# Side-chain swaps in a nanobody against a TetR/AcrR family regulator

The target was a Streptomyces TetR/AcrR family transcriptional regulator C-terminal ligand-binding domain-containing protein.

Target sequence: MDPAEIDTGSLRGDFHAMAVREDDCSMEQDTALMRSLVMAVHNSPELLQEFREWLIEPEMAEINKVLQRAVERGEIRADNPAIEYVLHMMLGAFVARNLIDGLPPTQEFLLSYVNAVVLPALGA

Starting nanobody, numbered sequentially along the chain: EVQLVESGGGTVQPGGSLRLSCEVSGTPLMLALMGWDRQAPGKQRELVATINIDGSIDYADSVKGRFAISRDKDKNTVYLEMNNLKPEDTAVYYCDVTYLSIRSFRFIRSWGQGTQVTVSS

All structures and binding outcomes here were computational predictions, and none was measured.

1. The first candidate carried Phe107→Met in the nanobody's CDR3, and the modelled interface deteriorated sharply. The phenyl ring had rested against target Asp30, Leu33 and Met34, whereas methionine no longer reached Met34. Binder Pro28, Ile53 and Phe105 also gave up contacts. A flexible hydrophobic chain was apparently a poor substitute for a broad, rigid ring on this helical surface. The starting design remained the incumbent.

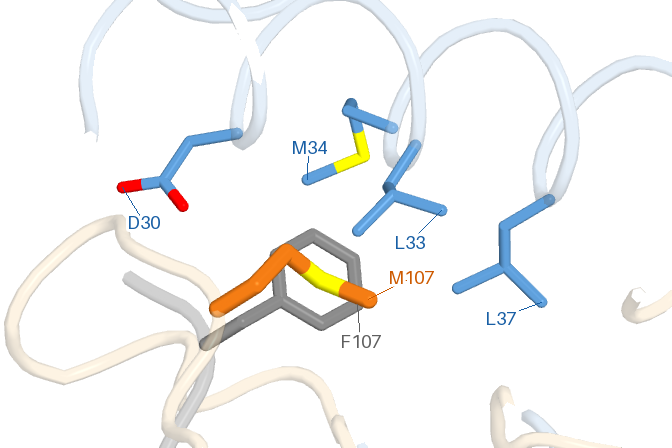
Phe107→Met, with the old side chain in gray, the new one in orange, and target Asp30, Leu33, Met34 and Leu37 in blue. Only one of the repeated predictions is pictured each time, with dashes for its possible hydrogen bonds; only those that persist from model to model count as bonds in the text.

2. Arg103→Lys + Phe107→Asn, both in CDR3, was expected to hurt binding and was dropped. Arginine had formed salt bridges with target Asp2, Glu59 and Glu62; lysine instead lay against Pro3, Ile6 and Glu62, with hydrogen bonds involving Pro3 and Glu59. Asparagine hydrogen-bonded to target Gln29 and Asp30 but missed Met34. The new polar contacts seemed insufficient compensation, although the cost could not be assigned to either swap alone.

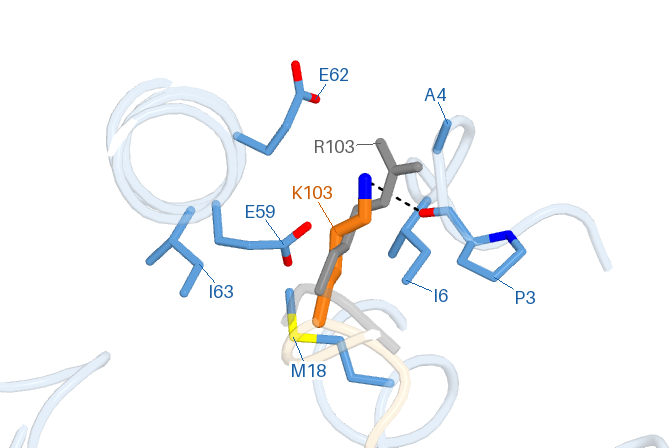
Arg103→Lys beside target Pro3, Ile6, Glu59 and Glu62.

3. With Phe105→Met in CDR3, the modelled interface held about level, and the incumbent stayed. Phenylalanine had nestled against target Met90, Leu91 and Phe94. Methionine exchanged Leu91 for Leu110 and preserved the backbone hydrogen bond to target Arg21, while binder Arg103 lost its salt bridge to target Glu62. This hydrophobic patch did not appear to require an aromatic partner.

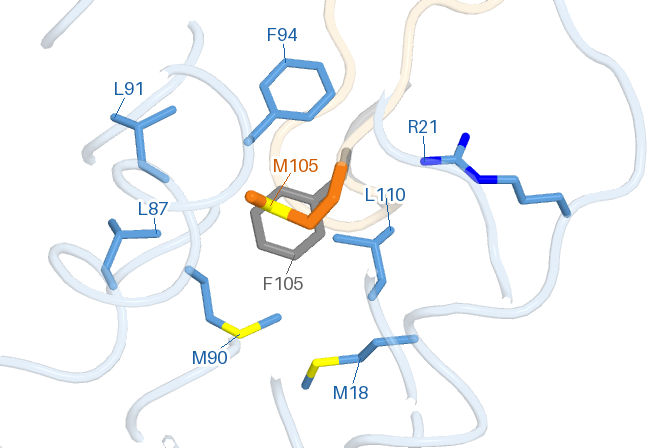
Phe105→Met among target Arg21, Met90, Leu91, Phe94 and Leu110.

4. Phe107→Lys made the modelled interface deteriorate and was not kept. Lysine hydrogen-bonded to target Gln29 and, through its backbone, to Asp30, but abandoned target Leu33 and Met34. Every replacement for Phe107 had lost Met34, suggesting that covering this nonpolar surface mattered more than adding hydrogen bonds beside it. The contacts did not explain why methionine had fared worse than lysine.

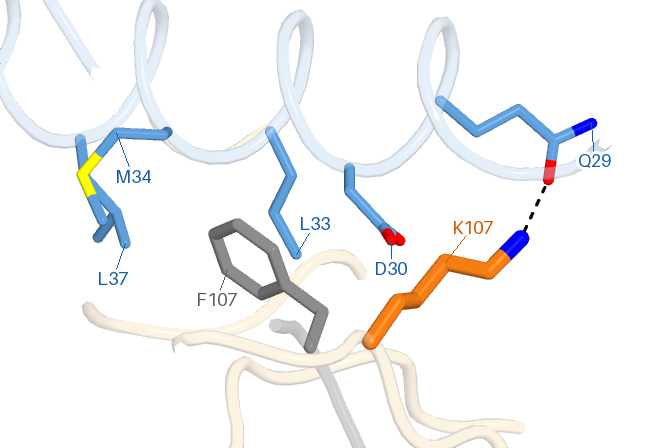
Phe107→Lys alongside target Gln29, Asp30, Leu33 and Met34.

5. In CDR1, Leu31→Asn was expected neither to help nor to hurt, so leucine stayed. It had touched target Leu37, Leu47, Glu50 and Phe51, of which asparagine retained Leu37 and Phe51. The salt bridge from framework Lys73 to target Glu46 also disappeared. Tolerance of an amide among such hydrophobic neighbours was surprising, but asparagine branches at the same carbon as leucine, and that resemblance may have sufficed.

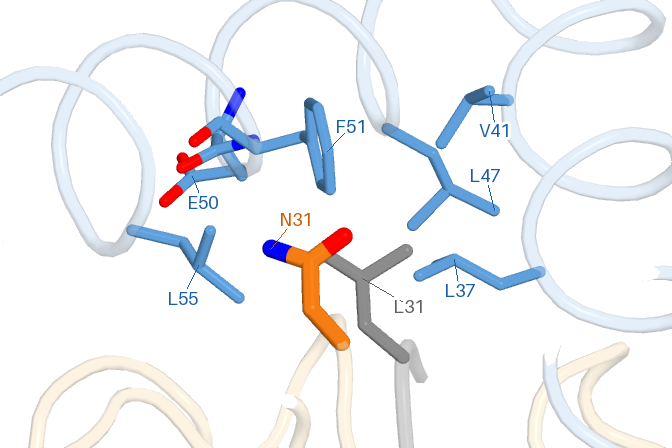
Leu31→Asn near target Leu37, Leu47, Glu50 and Phe51.

6. Phe105→Tyr left predicted binding essentially unchanged and did not displace the incumbent. The ring still met target Met90 and Phe94, and now touched Met18 in place of Leu91, while the backbone hydrogen bond to Arg21 was lost. The site seemed to have room for the added hydroxyl but offered it no evident hydrogen-bonding partner.

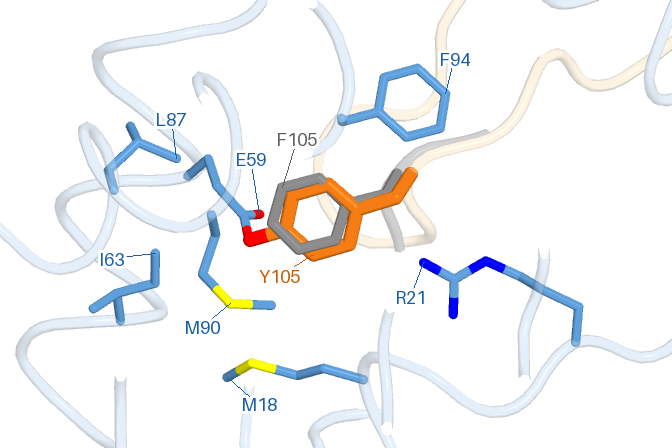
Phe105→Tyr with target Met18, Arg21, Met90 and Phe94.

7. The next candidate, Leu31→Ile, was expected to hurt and was set aside. Isoleucine kept target Leu37 and Phe51 and reached Leu55, but let go of Leu47 and Glu50. Elsewhere, binder Leu33 parted from target Leu33, and binder Phe105 lost its hydrogen bond to target Arg21. Since asparagine had also surrendered Leu47 and Glu50 without penalty, the likelier problem was isoleucine's β-branch, which puts bulk right beside the backbone.

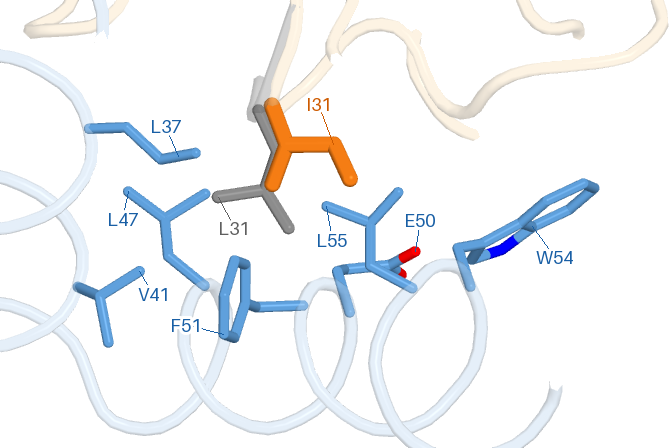
Leu31→Ile beside target Leu37, Leu47, Glu50, Phe51 and Leu55.

8. Pro28→Glu in CDR1 made little difference to the modelled interface, and proline was retained. Both residues leaned on target Glu50 and Trp54. Glutamate brought a negative charge close to Glu50, and binder Lys73 lost its salt bridge to target Glu46, yet neither change carried an evident cost. Charge seemed to count for little at this spot.

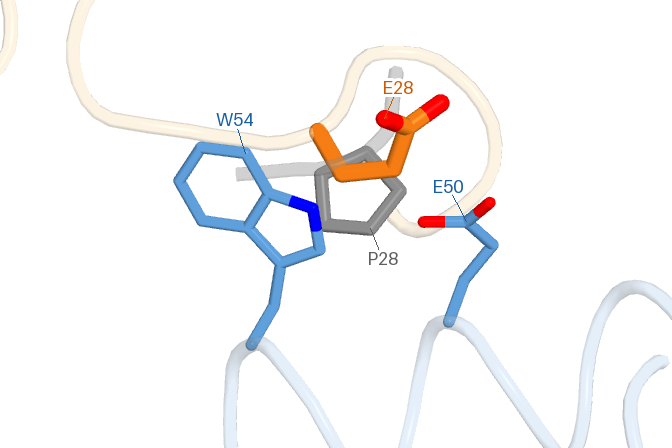
Pro28→Glu next to target Glu50 and Trp54.

9. Gly26→Asp, also in CDR1, was predicted to be neutral and was not carried forward. Glycine had only grazed target Trp54, and aspartate did the same. The position probably lay too far out on the rim for a short side chain to add useful contact.

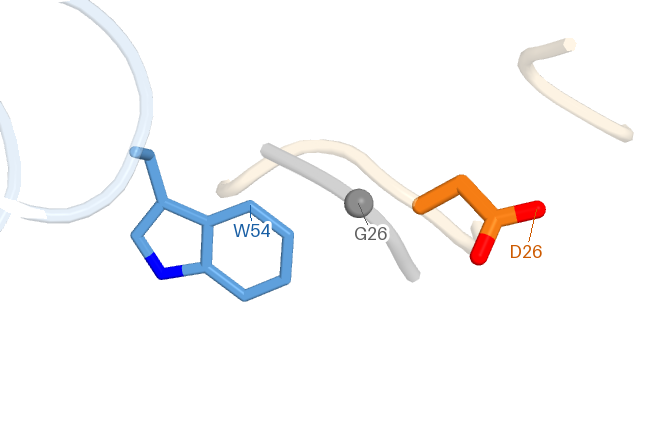
Gly26→Asp near target Trp54.

10. With Ile102→Leu in CDR3, the modelled interface improved, and this candidate became the incumbent. Isoleucine had contacted target Leu55 and Glu59; leucine kept both and added Ile56. The isomers have the same size and similar hydrophobicity, so the gain presumably came from shape, with the branch sitting farther from the backbone and fitting the target helix more closely in this setting.

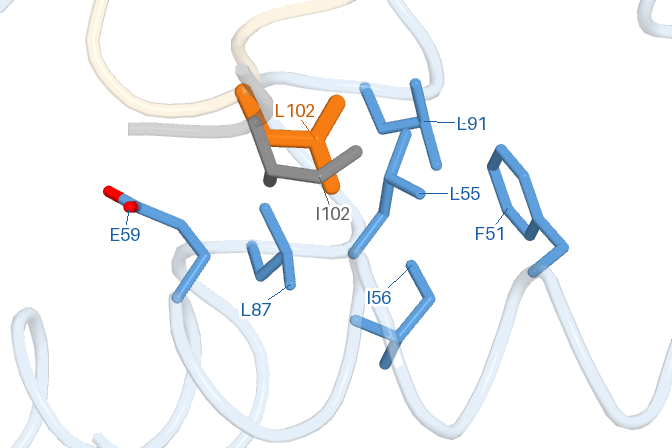
Ile102→Leu among target Leu55, Ile56, Glu59, Leu87 and Leu91.

11. Adding Ser104→Leu to the new incumbent left the modelled interface much as it was, so serine stayed. Either side chain at this CDR3 position merely brushed target Met18 and Arg21. Extra hydrophobic surface generally pays only when it is buried, and this leucine seemed to find nothing to settle into.

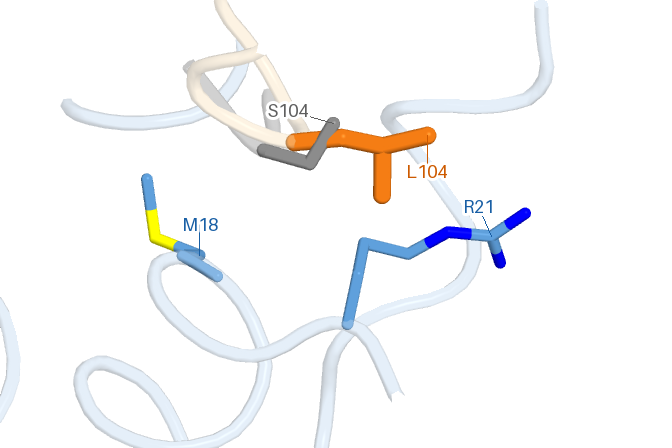
Ser104→Leu beside target Met18 and Arg21.

12. Leu31→Val caused a large deterioration of the modelled interface and was discarded. Where leucine had engaged target Leu37, Leu47, Glu50 and Phe51, valine made no persistent contact, and the nanobody shifted on the target. Binder Lys73 lost target Glu46, and binder Leu100 lost target Met34. Valine is β-branched like isoleucine but shorter, so it may have combined an awkward shape with too little reach.

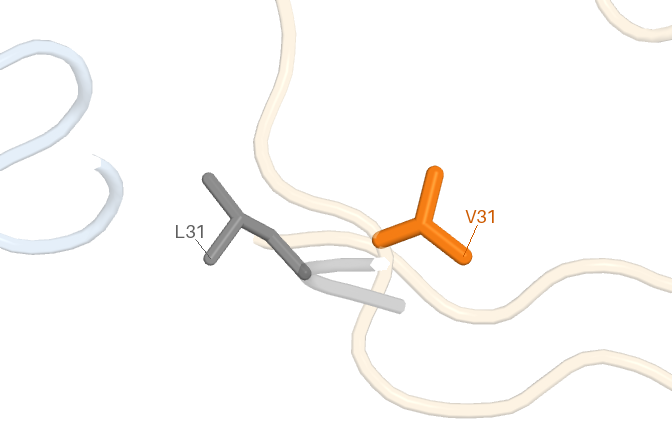
Leu31→Val, with the old binder superimposed on the new pose and no target residue near enough to draw.

13. Phe105→Gly was expected to leave binding about the same, and the incumbent stood. Removing the ring erased its contacts with target Met90, Leu91 and Phe94. However, the glycine backbone hydrogen-bonded to target Arg21, and neighbouring binder Arg106 gained hydrogen bonds to target Glu22 and Ser26 and a salt bridge to Asp24. These may have offset the loss, or the ring may have contributed less than its contacts implied.

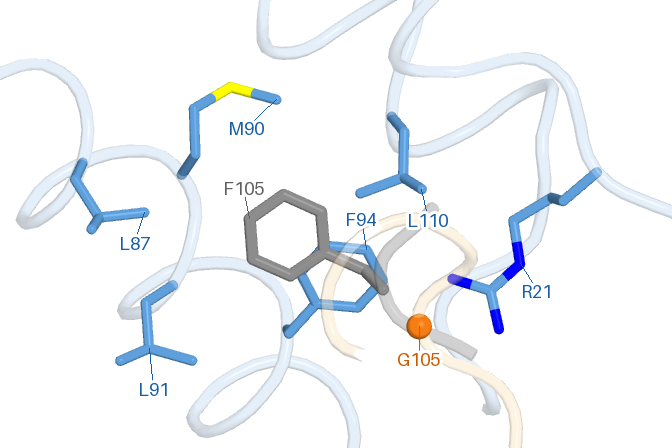
Phe105→Gly with target Arg21, Met90, Leu91 and Phe94.

14. Under Arg103→Ala + Phe105→Gly, the modelled interface deteriorated severely, and the pair was rejected. In the incumbent, Arg103 had stretched along target Ile6, Glu59 and Glu62, forming a salt bridge with Glu59. Alanine only skimmed target Met1 and Pro3, and glycine scarcely reached Arg21. Because Phe105→Gly alone had been tolerated, the damage pointed to shortening residue 103, at least when the ring at 105 was also absent.

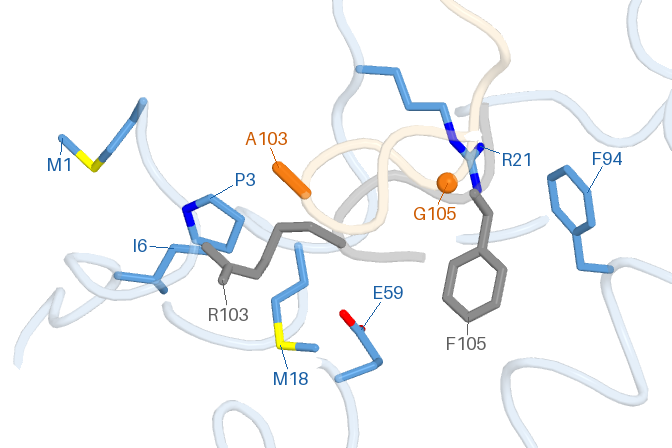
Arg103→Ala + Phe105→Gly near target Met1, Pro3, Ile6, Arg21, Glu59 and Phe94.

15. Pro28→Lys + Arg103→Leu was expected to help, and both swaps entered the incumbent. Lysine touched target Glu50 and Trp54, as proline had. Leu103 gave up the salt bridge but fitted against target Pro3, Met18, Glu59, Glu62 and Ile63. The backbones of binder residues 102 and 103 now hydrogen-bonded to Glu59, and Leu102 left target Ile56 and gained Leu87. These changes suggested that nonpolar bulk at 103 seated the loop better, but neither swap was tested alone, so the credit belonged to the pair.

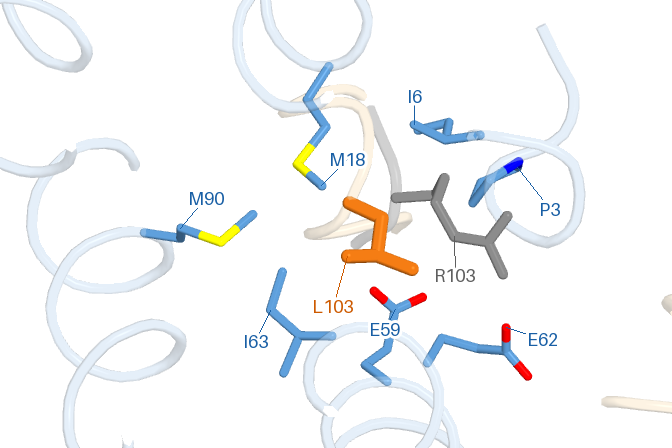
Arg103→Leu among target Pro3, Met18, Glu59, Glu62 and Ile63.

16. Leu102→Ile restored the original residue, and the modelled interface improved, making this candidate the incumbent. Isoleucine kept target Leu55, Leu87 and Leu91 and the backbone hydrogen bond to Glu59, while adding close contact with Glu59 and Met90. Binder Leu103 lost target Met18. The preference seen in candidate 10 had thus reversed once Lys28 and Leu103 were present, probably because residue 102 now faced a somewhat different set of neighbours.

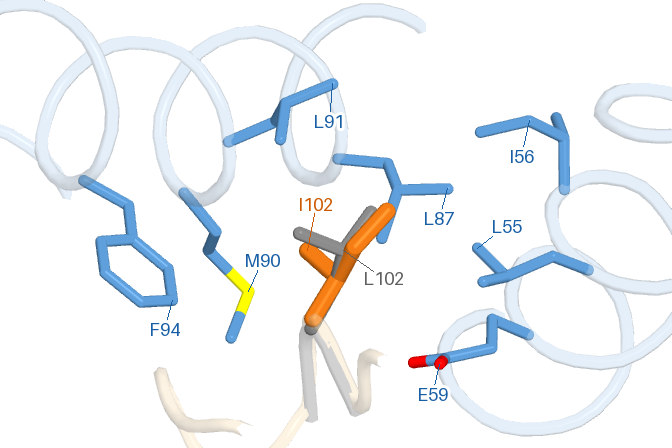
Leu102→Ile beside target Leu55, Glu59, Leu87, Met90 and Leu91.

The best design overall differed from the start only by Pro28→Lys + Arg103→Leu. Its modelled interface was greatly improved and was predicted with confidence.

Final sequence: EVQLVESGGGTVQPGGSLRLSCEVSGTKLMLALMGWDRQAPGKQRELVATINIDGSIDYADSVKGRFAISRDKDKNTVYLEMNNLKPEDTAVYYCDVTYLSILSFRFIRSWGQGTQVTVSS

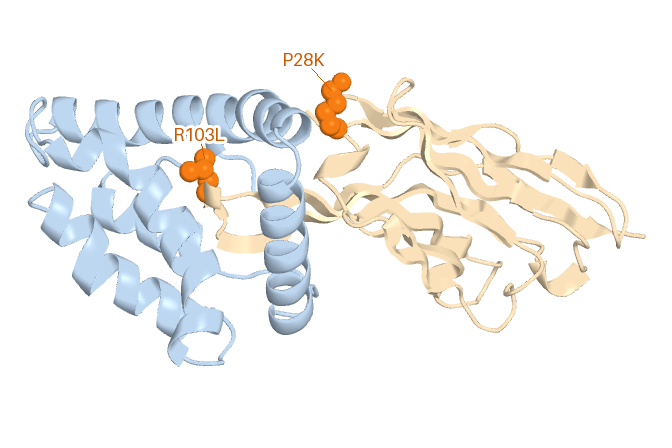
The whole final complex, with the target in pale blue, the binder in pale orange, and the changed side chains Lys28 and Leu103 as orange spheres.

Taken together, the predictions favored a largely hydrophobic CDR3 laid across the target's helices. Binder Phe107 covered target Asp30, Leu33, Met34, Leu37 and Phe94, and no candidate lacking that ring matched it. Binder Leu100, never varied, spanned target Met34, Leu37, Phe51, Leu55 and Phe94. Position 102 suited a branched aliphatic residue against target Leu55, Leu87, Met90 and Leu91, with the better isomer depending on the rest of the binder. Position 103 appeared to need bulk more than charge, and the best combination placed leucine there beside Ile102, with both backbones hydrogen-bonded to target Glu59. In CDR1, position 31 accepted leucine or the similarly shaped asparagine against target Leu37 and Phe51.

Binder positions 26, 28, 104 and 105 tolerated the single swaps tried, without predicted gain. The predictions argued against β-branched residues at 31, flexible or polar replacements for Phe107, and stripping the side chains from 103 and 105 together.